A phenylalanine lies on a strand of the target, a DUF4440 domain-containing protein, beside a patch of small residues, mostly alanine and threonine. Across the site are a second phenylalanine and a loop bearing a proline and an aspartate. A helical minibinder of 66 residues spans this surface. Its structures and rankings are all predictions, and none has been tested by experiment.

Target sequence: MGTAQGDLVAALHEAEQRLQTAVRSGDVEVLDVLMDDRAVYTGPDGRSFTKDEDLTAHRSRALAVDVLDQHDLQVTVVGATGVTRLLASLQGTAAGTPFAARLRYTRTWVHTDGIWRVLAAHASAAPDTLPGLSAAE

Starting binder sequence: SMVEELATNEGVLVMVIEILVAVKRQNGQPVTVDSVFKDVIKVLEEHGNFDPEDKKKVRRETEKIV

The predicted pose of the binder on its target:
């Protein structure tokens, strides 16, 4: 018997990477495929945004992410539900203003019709440490 | 266009404001209405057909968030 659970985990890992690549390039067609129409993104200050608002921000470049480096990626699958968690270092522009941030993401995904789609995402400000970081820095 | 969406799409505007606030907080910088407003309005003033009502809306949304 093949490892259907392992196949779903590998597919979710791939979907997370496709999402990050699409974010770095502003590829709203890929983002649209990877998000459920009901998806809600909640940012670090607790404000929630619809899929359409998120896609429009990327499409217009009102939000542009140039660098997204993931750390500490964890992927969990239970049935048709998936969770990805990661620490991300981001650089980009918001309304043309440069920013750099570290955020922890939790994304909840659902597997329907053979693909993984984000249903919910939450970002919070990261604690200041990654394993191995020095106070001398 | 970015300018058009910032001027006419409240959700996009709020998202941008929230990002700028969060970044200032993470960097240990003071978060003030004036500092965030200045960042947002700069792009509208530089690139666009700029309506005074848009400026008032940006300030109002910034005040709600800050």

The binder's second helix provides most of the interface. Its Ile19 and Val23 meet that first phenylalanine, target Phe99, while its Val14 and Met15 meet target Phe49. The first and third helices both reach target Ala95. Each variant below makes one edit to the running best, which is initially the starting binder.

## Binder Gly11 to asparagine

The p.Gly11Asn variant ranks far worse than the start. Glycine, in helix 2, only grazes target Phe49 and Glu53. Asparagine rests against Glu53 and hydrogen-bonds to it, while binder Gln26 loses contact with target Ala101. The helix may lie too close to the target here to take a side chain comfortably, even one that forms a hydrogen bond.

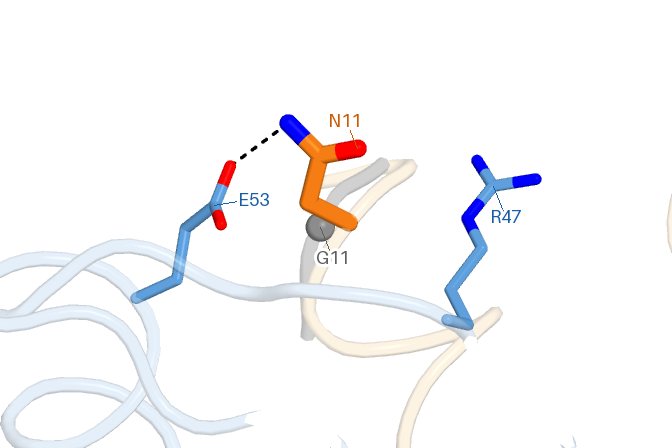
The p.Gly11Asn edit beside target Arg47 and Glu53, with the old residue in gray, the new one in orange and target residues in blue. Throughout, dashed lines are the polar contacts of just the one model drawn; only those that persist from model to model count as bonds in the text.

## Binder Met2 to tryptophan

With p.Met2Trp, the modelled interaction gets weaker. Methionine, in helix 1, covers target Arg61, Ala62 and Ala95, and its backbone hydrogen-bonds to that of target Ser60. Tryptophan also reaches target Gly96, but the hydrogen bond disappears, as do the contacts of binder Leu20 with target Ala94 and binder Asp39 with target Thr97. The rigid ring may nudge the binder out of place.

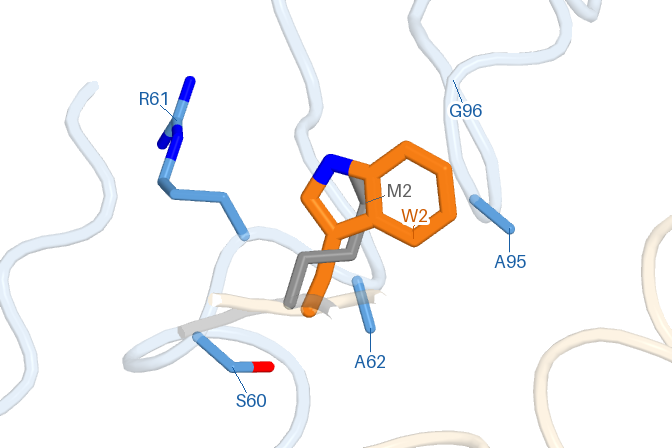
The p.Met2Trp edit with target Ser60, Arg61, Ala62, Ala95 and Gly96.

## Binder Leu20 to alanine

The edit p.Leu20Ala ranks far worse. Leucine extends from helix 2 onto target Ala94 and Thr97, whereas the alanine variant cannot be placed reliably on the target at all. A methyl group is probably too short to fill this space, which suggests that leucine helps seat the whole helix.

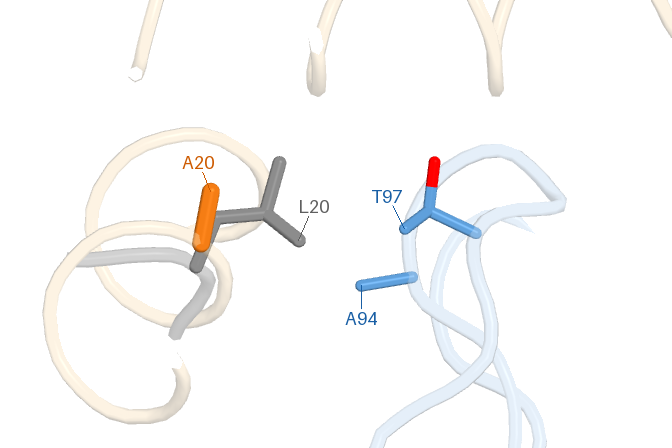
The p.Leu20Ala variant laid onto the earlier design's pose, near target Ala94 and Thr97.

## Binder Met15 to glutamine

The ranking is about the same after p.Met15Gln, so methionine stays. It lies against target Phe49, Asp54 and Ala57. Glutamine keeps only Phe49 of these and hydrogen-bonds to the backbone of target Glu53, while binder Ile19 slips off target Leu63 and Ala94. The polar gain may roughly offset the lost packing.

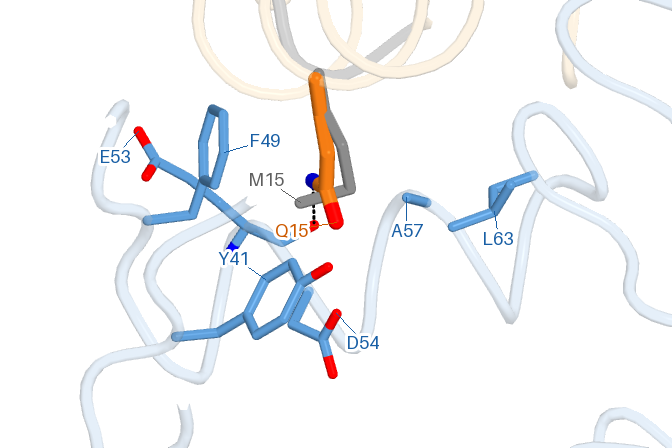
The p.Met15Gln edit among target Tyr41, Phe49, Glu53, Asp54, Ala57 and Leu63.

## Binder Glu5 to lysine

Reversing a charge with p.Glu5Lys weakens the modelled interaction. Both side chains lean from helix 1 onto target Thr56 and Ser60, so the contacts do not explain the difference. One possibility is that nearby target arginines, such as Arg61, make a positive charge less welcome.

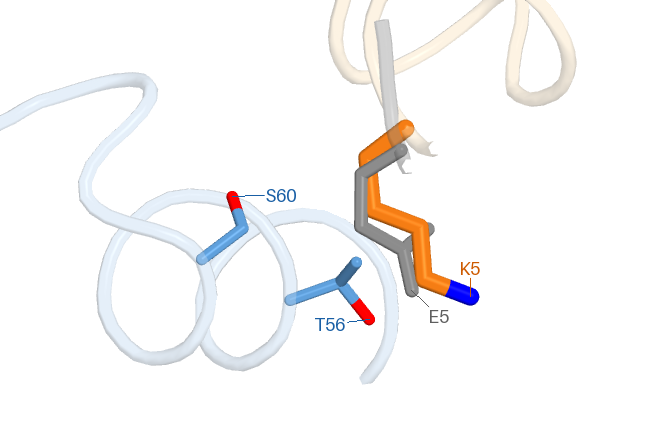
The p.Glu5Lys edit next to target Thr56 and Ser60.

## Binder Val43 to tryptophan

The variant carrying p.Val43Trp ranks worse. Valine, in helix 3, touches target Ala95, and tryptophan spreads over target Arg61, Ala62 and Gly96 as well. Binder Met2 gives up Arg61, Ala62 and Ala95 and settles against target Ser60. The ring appears to displace a useful neighbour, a cost that new contacts, including a salt bridge from binder Glu5 to target Arg59, do not seem to repay.

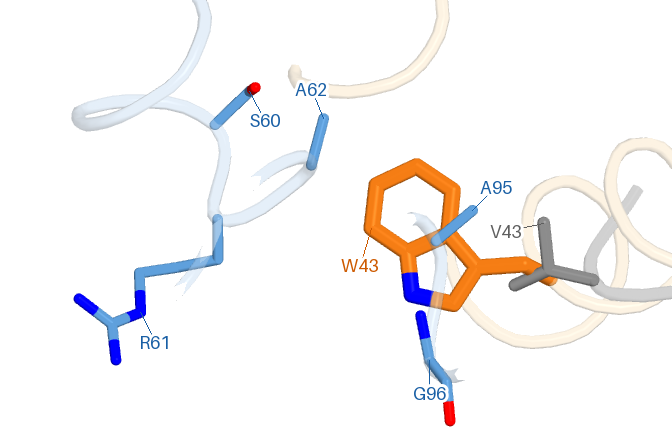
The p.Val43Trp edit with target Ser60, Arg61, Ala62, Ala95 and Gly96.

## Binder Gln26 to arginine

After p.Gln26Arg, the modelled interaction is essentially unchanged, and the edit is not kept. Glutamine lies along target Ala101 and Arg102 and hydrogen-bonds to the latter's backbone. Arginine instead forms a salt bridge with target Asp128, while binder Ile19, Leu20 and Ala22 each lose some packing. This looks like an even trade.

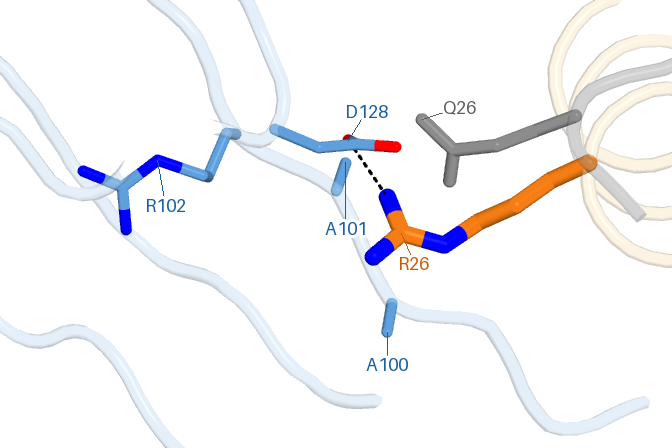
The p.Gln26Arg edit, with the old binder laid onto the new pose, near target Ala100, Ala101, Arg102 and Asp128.

## Binder Asn27 to leucine

Making p.Asn27Leu gives a variant that ranks worse. Asparagine just brushes target Ala100, and leucine finds no lasting contact. So small a change in contacts explains little, though a hydrophobic group left without a partner may be a liability.

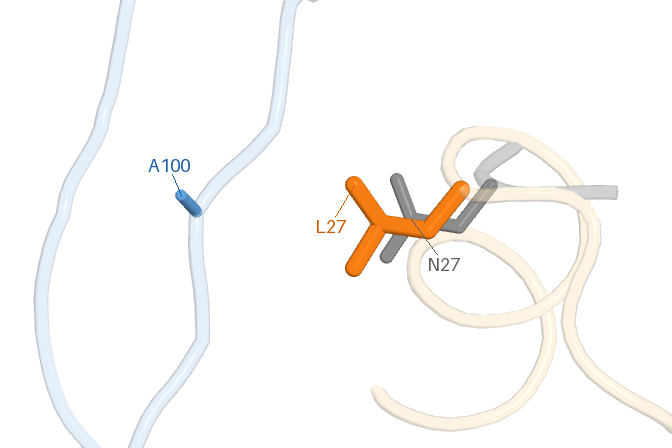
The p.Asn27Leu edit near target Ala100.

## Binder Leu20 to asparagine

The modelled interaction gets weaker with p.Leu20Asn. Asparagine loses leucine's contact with target Ala94 and only skims target Thr97, and binder Gln26 parts from target Ala101. Taken with the alanine variant, this suggests that the position needs both reach and a nonpolar surface. The start remains the running best.

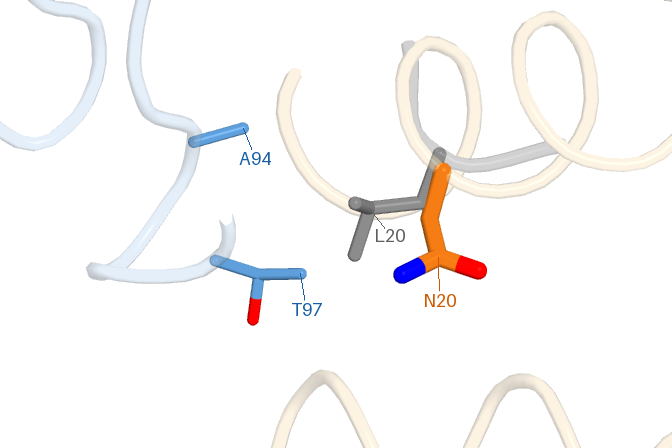
The p.Leu20Asn edit beside target Ala94 and Thr97.

## Binder Ala22 to valine

The p.Ala22Val variant ranks better and becomes the running best. Both residues sit against target Pro44, but valine's branched side chain plausibly covers the nonpolar ring more fully. The gain comes even though binder Ile19, Gln26 and Asp39 lose touch with target Leu63, Ala101 and Thr97, respectively, so a tally of contacts would have misled here.

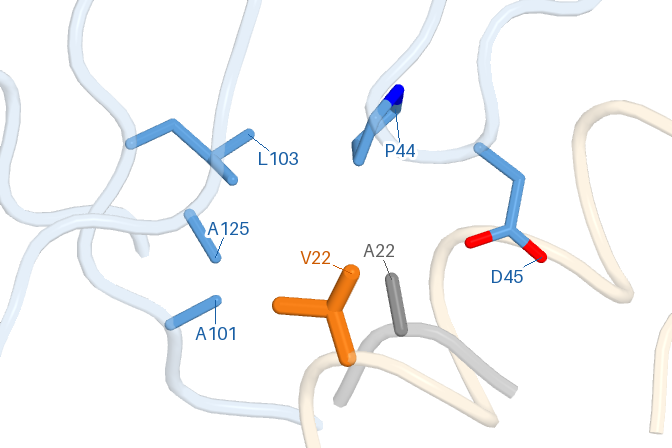
The p.Ala22Val edit among target Pro44, Asp45, Ala101, Leu103 and Ala125.

## Binder Lys38 to glycine

Adding p.Lys38Gly to the Val22 design leaves the ranking about level. Neither residue at this helix 3 position has a stable contact with the target. Glycine often destabilizes helices, but no clear cost shows here. Lysine is retained.

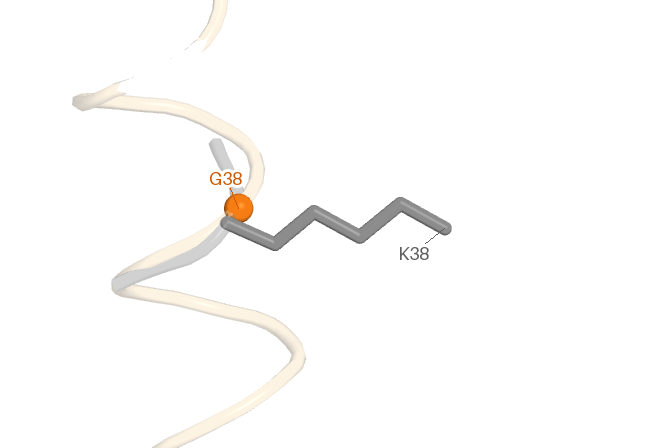
The p.Lys38Gly edit, with no target residue close enough to draw.

## Binder Phe37 to alanine

With p.Phe37Ala, the modelled interaction gets stronger, and the edit joins Val22 in the running best. Neither phenylalanine nor alanine steadily touches the target, so the effect is presumably indirect. Binder Asp39 regains target Thr97, and binder Ile65, in helix 4, now meets target Asp45. Removing the bulky ring may let the helices settle differently.

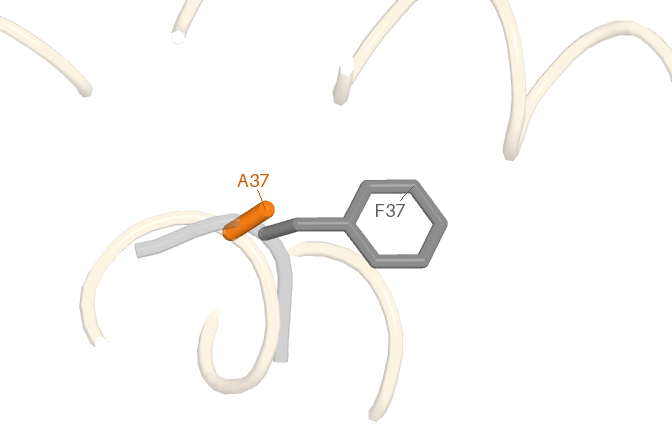
The p.Phe37Ala edit, with no target residue within drawing range.

## Binder Val23 to serine

The edit p.Val23Ser ranks better and is carried forward with Val22 and Ala37. Serine preserves valine's contact with target Phe99 and adds a hydrogen bond to the backbone of target Ala100. Binder Asn27, a helical turn away, now bonds to that backbone too. A small polar residue seems to suit a strand whose backbone groups are available for pairing.

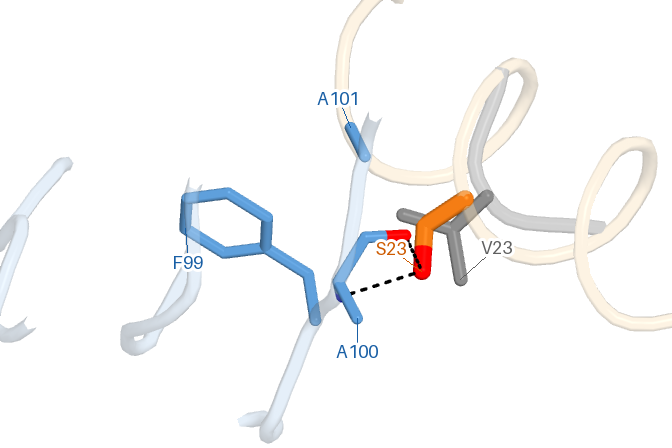
The p.Val23Ser edit alongside target Phe99, Ala100 and Ala101.

## Binder Glu18 to glutamine

Removing a charge with p.Glu18Gln makes no clear difference to the ranking. Glutamate lies against target Gly43, Pro44, Asp45 and Phe49, with its negative charge close to that of Asp45. Glutamine keeps these contacts and hydrogen-bonds to the aspartate. That looks favorable, so the contacts do not account for the flat result. Glutamate stays.

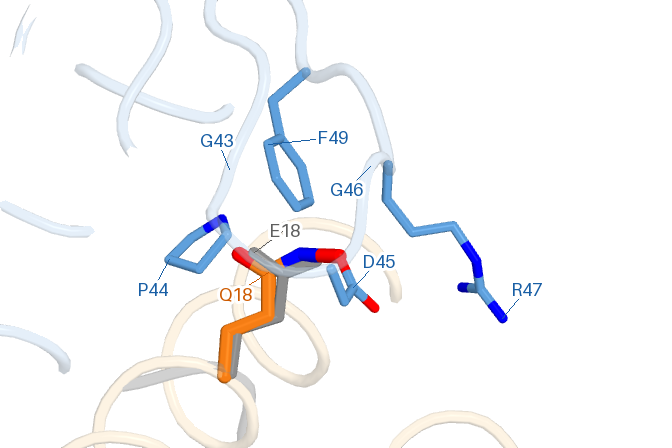
The p.Glu18Gln edit with target Gly43, Pro44, Asp45, Gly46, Arg47 and Phe49.

## Binder Leu6 to tyrosine

The modelled interaction becomes far weaker with p.Leu6Tyr. Like leucine, tyrosine contacts target Ala62 and Ala95, but binder Met2 loses Ala95 while binder Met15 picks up target Glu53. These modest shifts hardly explain so large a drop. Crowding is plausible, since both tryptophan edits on this patch also ranked worse.

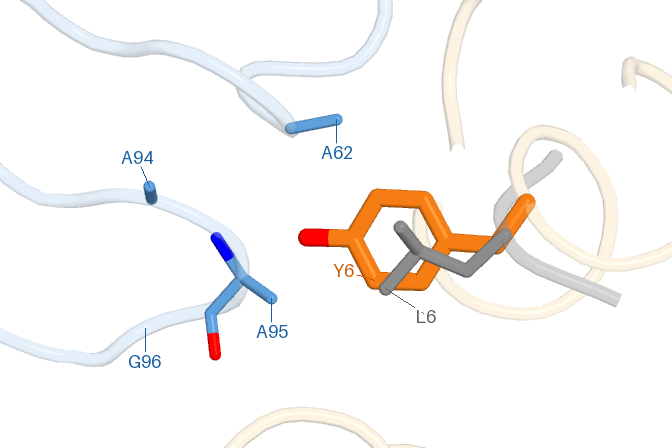
The p.Leu6Tyr edit near target Ala62, Ala94, Ala95 and Gly96.

## Binder Asp39 to glutamate

The p.Asp39Glu variant ranks about even with the running best and is not kept. Aspartate rests on target Thr97, and the longer glutamate adds a hydrogen bond to it. Competition from water and the cost of fixing a flexible side chain may cancel the benefit.

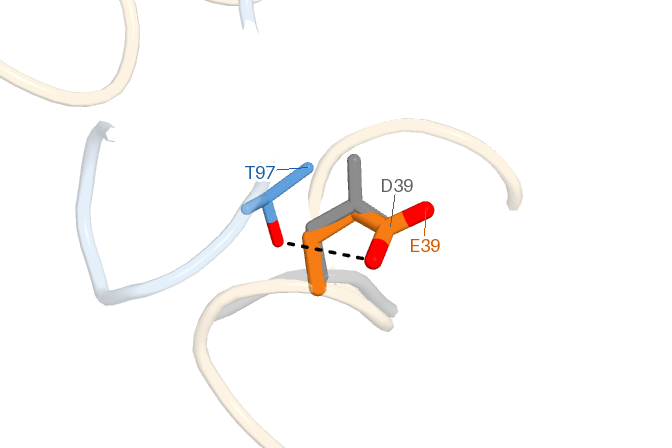
The p.Asp39Glu edit beside target Thr97.

## Binder Arg25 to lysine

With p.Arg25Lys, the modelled interaction holds roughly steady, and arginine stays. It forms a salt bridge with target Asp45 in the starting design, but has no persistent target contact in the running best. Lysine has none either, which fits the neutral result of exchanging one positive residue for another.

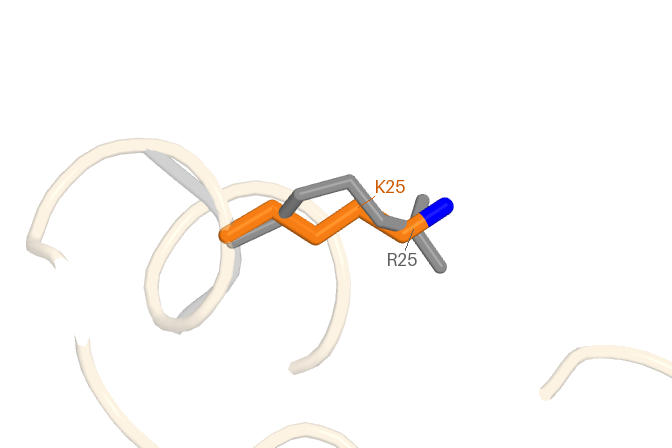
The p.Arg25Lys edit, with no target residue near enough to show.

## The overall best

The best design is p.Ala22Val/p.Val23Ser/p.Phe37Ala. It ranks far better than the start, and its interface is predicted with confidence.

Final binder sequence: SMVEELATNEGVLVMVIEILVVSKRQNGQPVTVDSVAKDVIKVLEEHGNFDPEDKKKVRRETEKIV

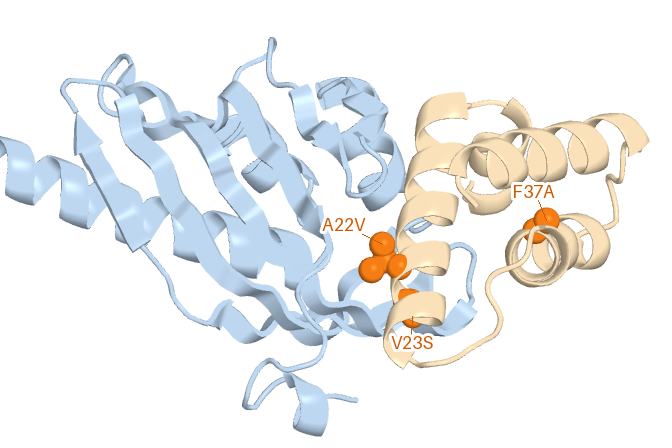
The whole final complex, with the target in pale blue, the binder in pale orange and the side chains that differ from the start as orange spheres.

## What this target wants

The predictions favor a central helix with a mostly nonpolar face. Binder Leu20 needs its hydrophobic reach toward target Ala94 and Thr97, and valine is preferred to alanine at position 22, against target Pro44. Binder Val14, Val16 and Ile19 also line the interface, though no variant tests them, and Met15 tolerates glutamine.

Along the target strand from Phe99 to Arg102, the models favor polar residues that hydrogen-bond to the backbone: binder Ser23, Asn27 and Gln26, although arginine does about as well at 26. Away from the interface, alanine is preferred to phenylalanine at binder position 37.

Over target Ala62 and Ala95, the predictions favor binder Met2, Leu6 and Val43 over large aromatic replacements. They also argue against asparagine at binder position 11, lysine at 5, leucine at 27 and a short or polar residue at 20. An added hydrogen bond or salt bridge does not by itself promise a stronger modelled interaction, so each should be weighed against any packing it disturbs.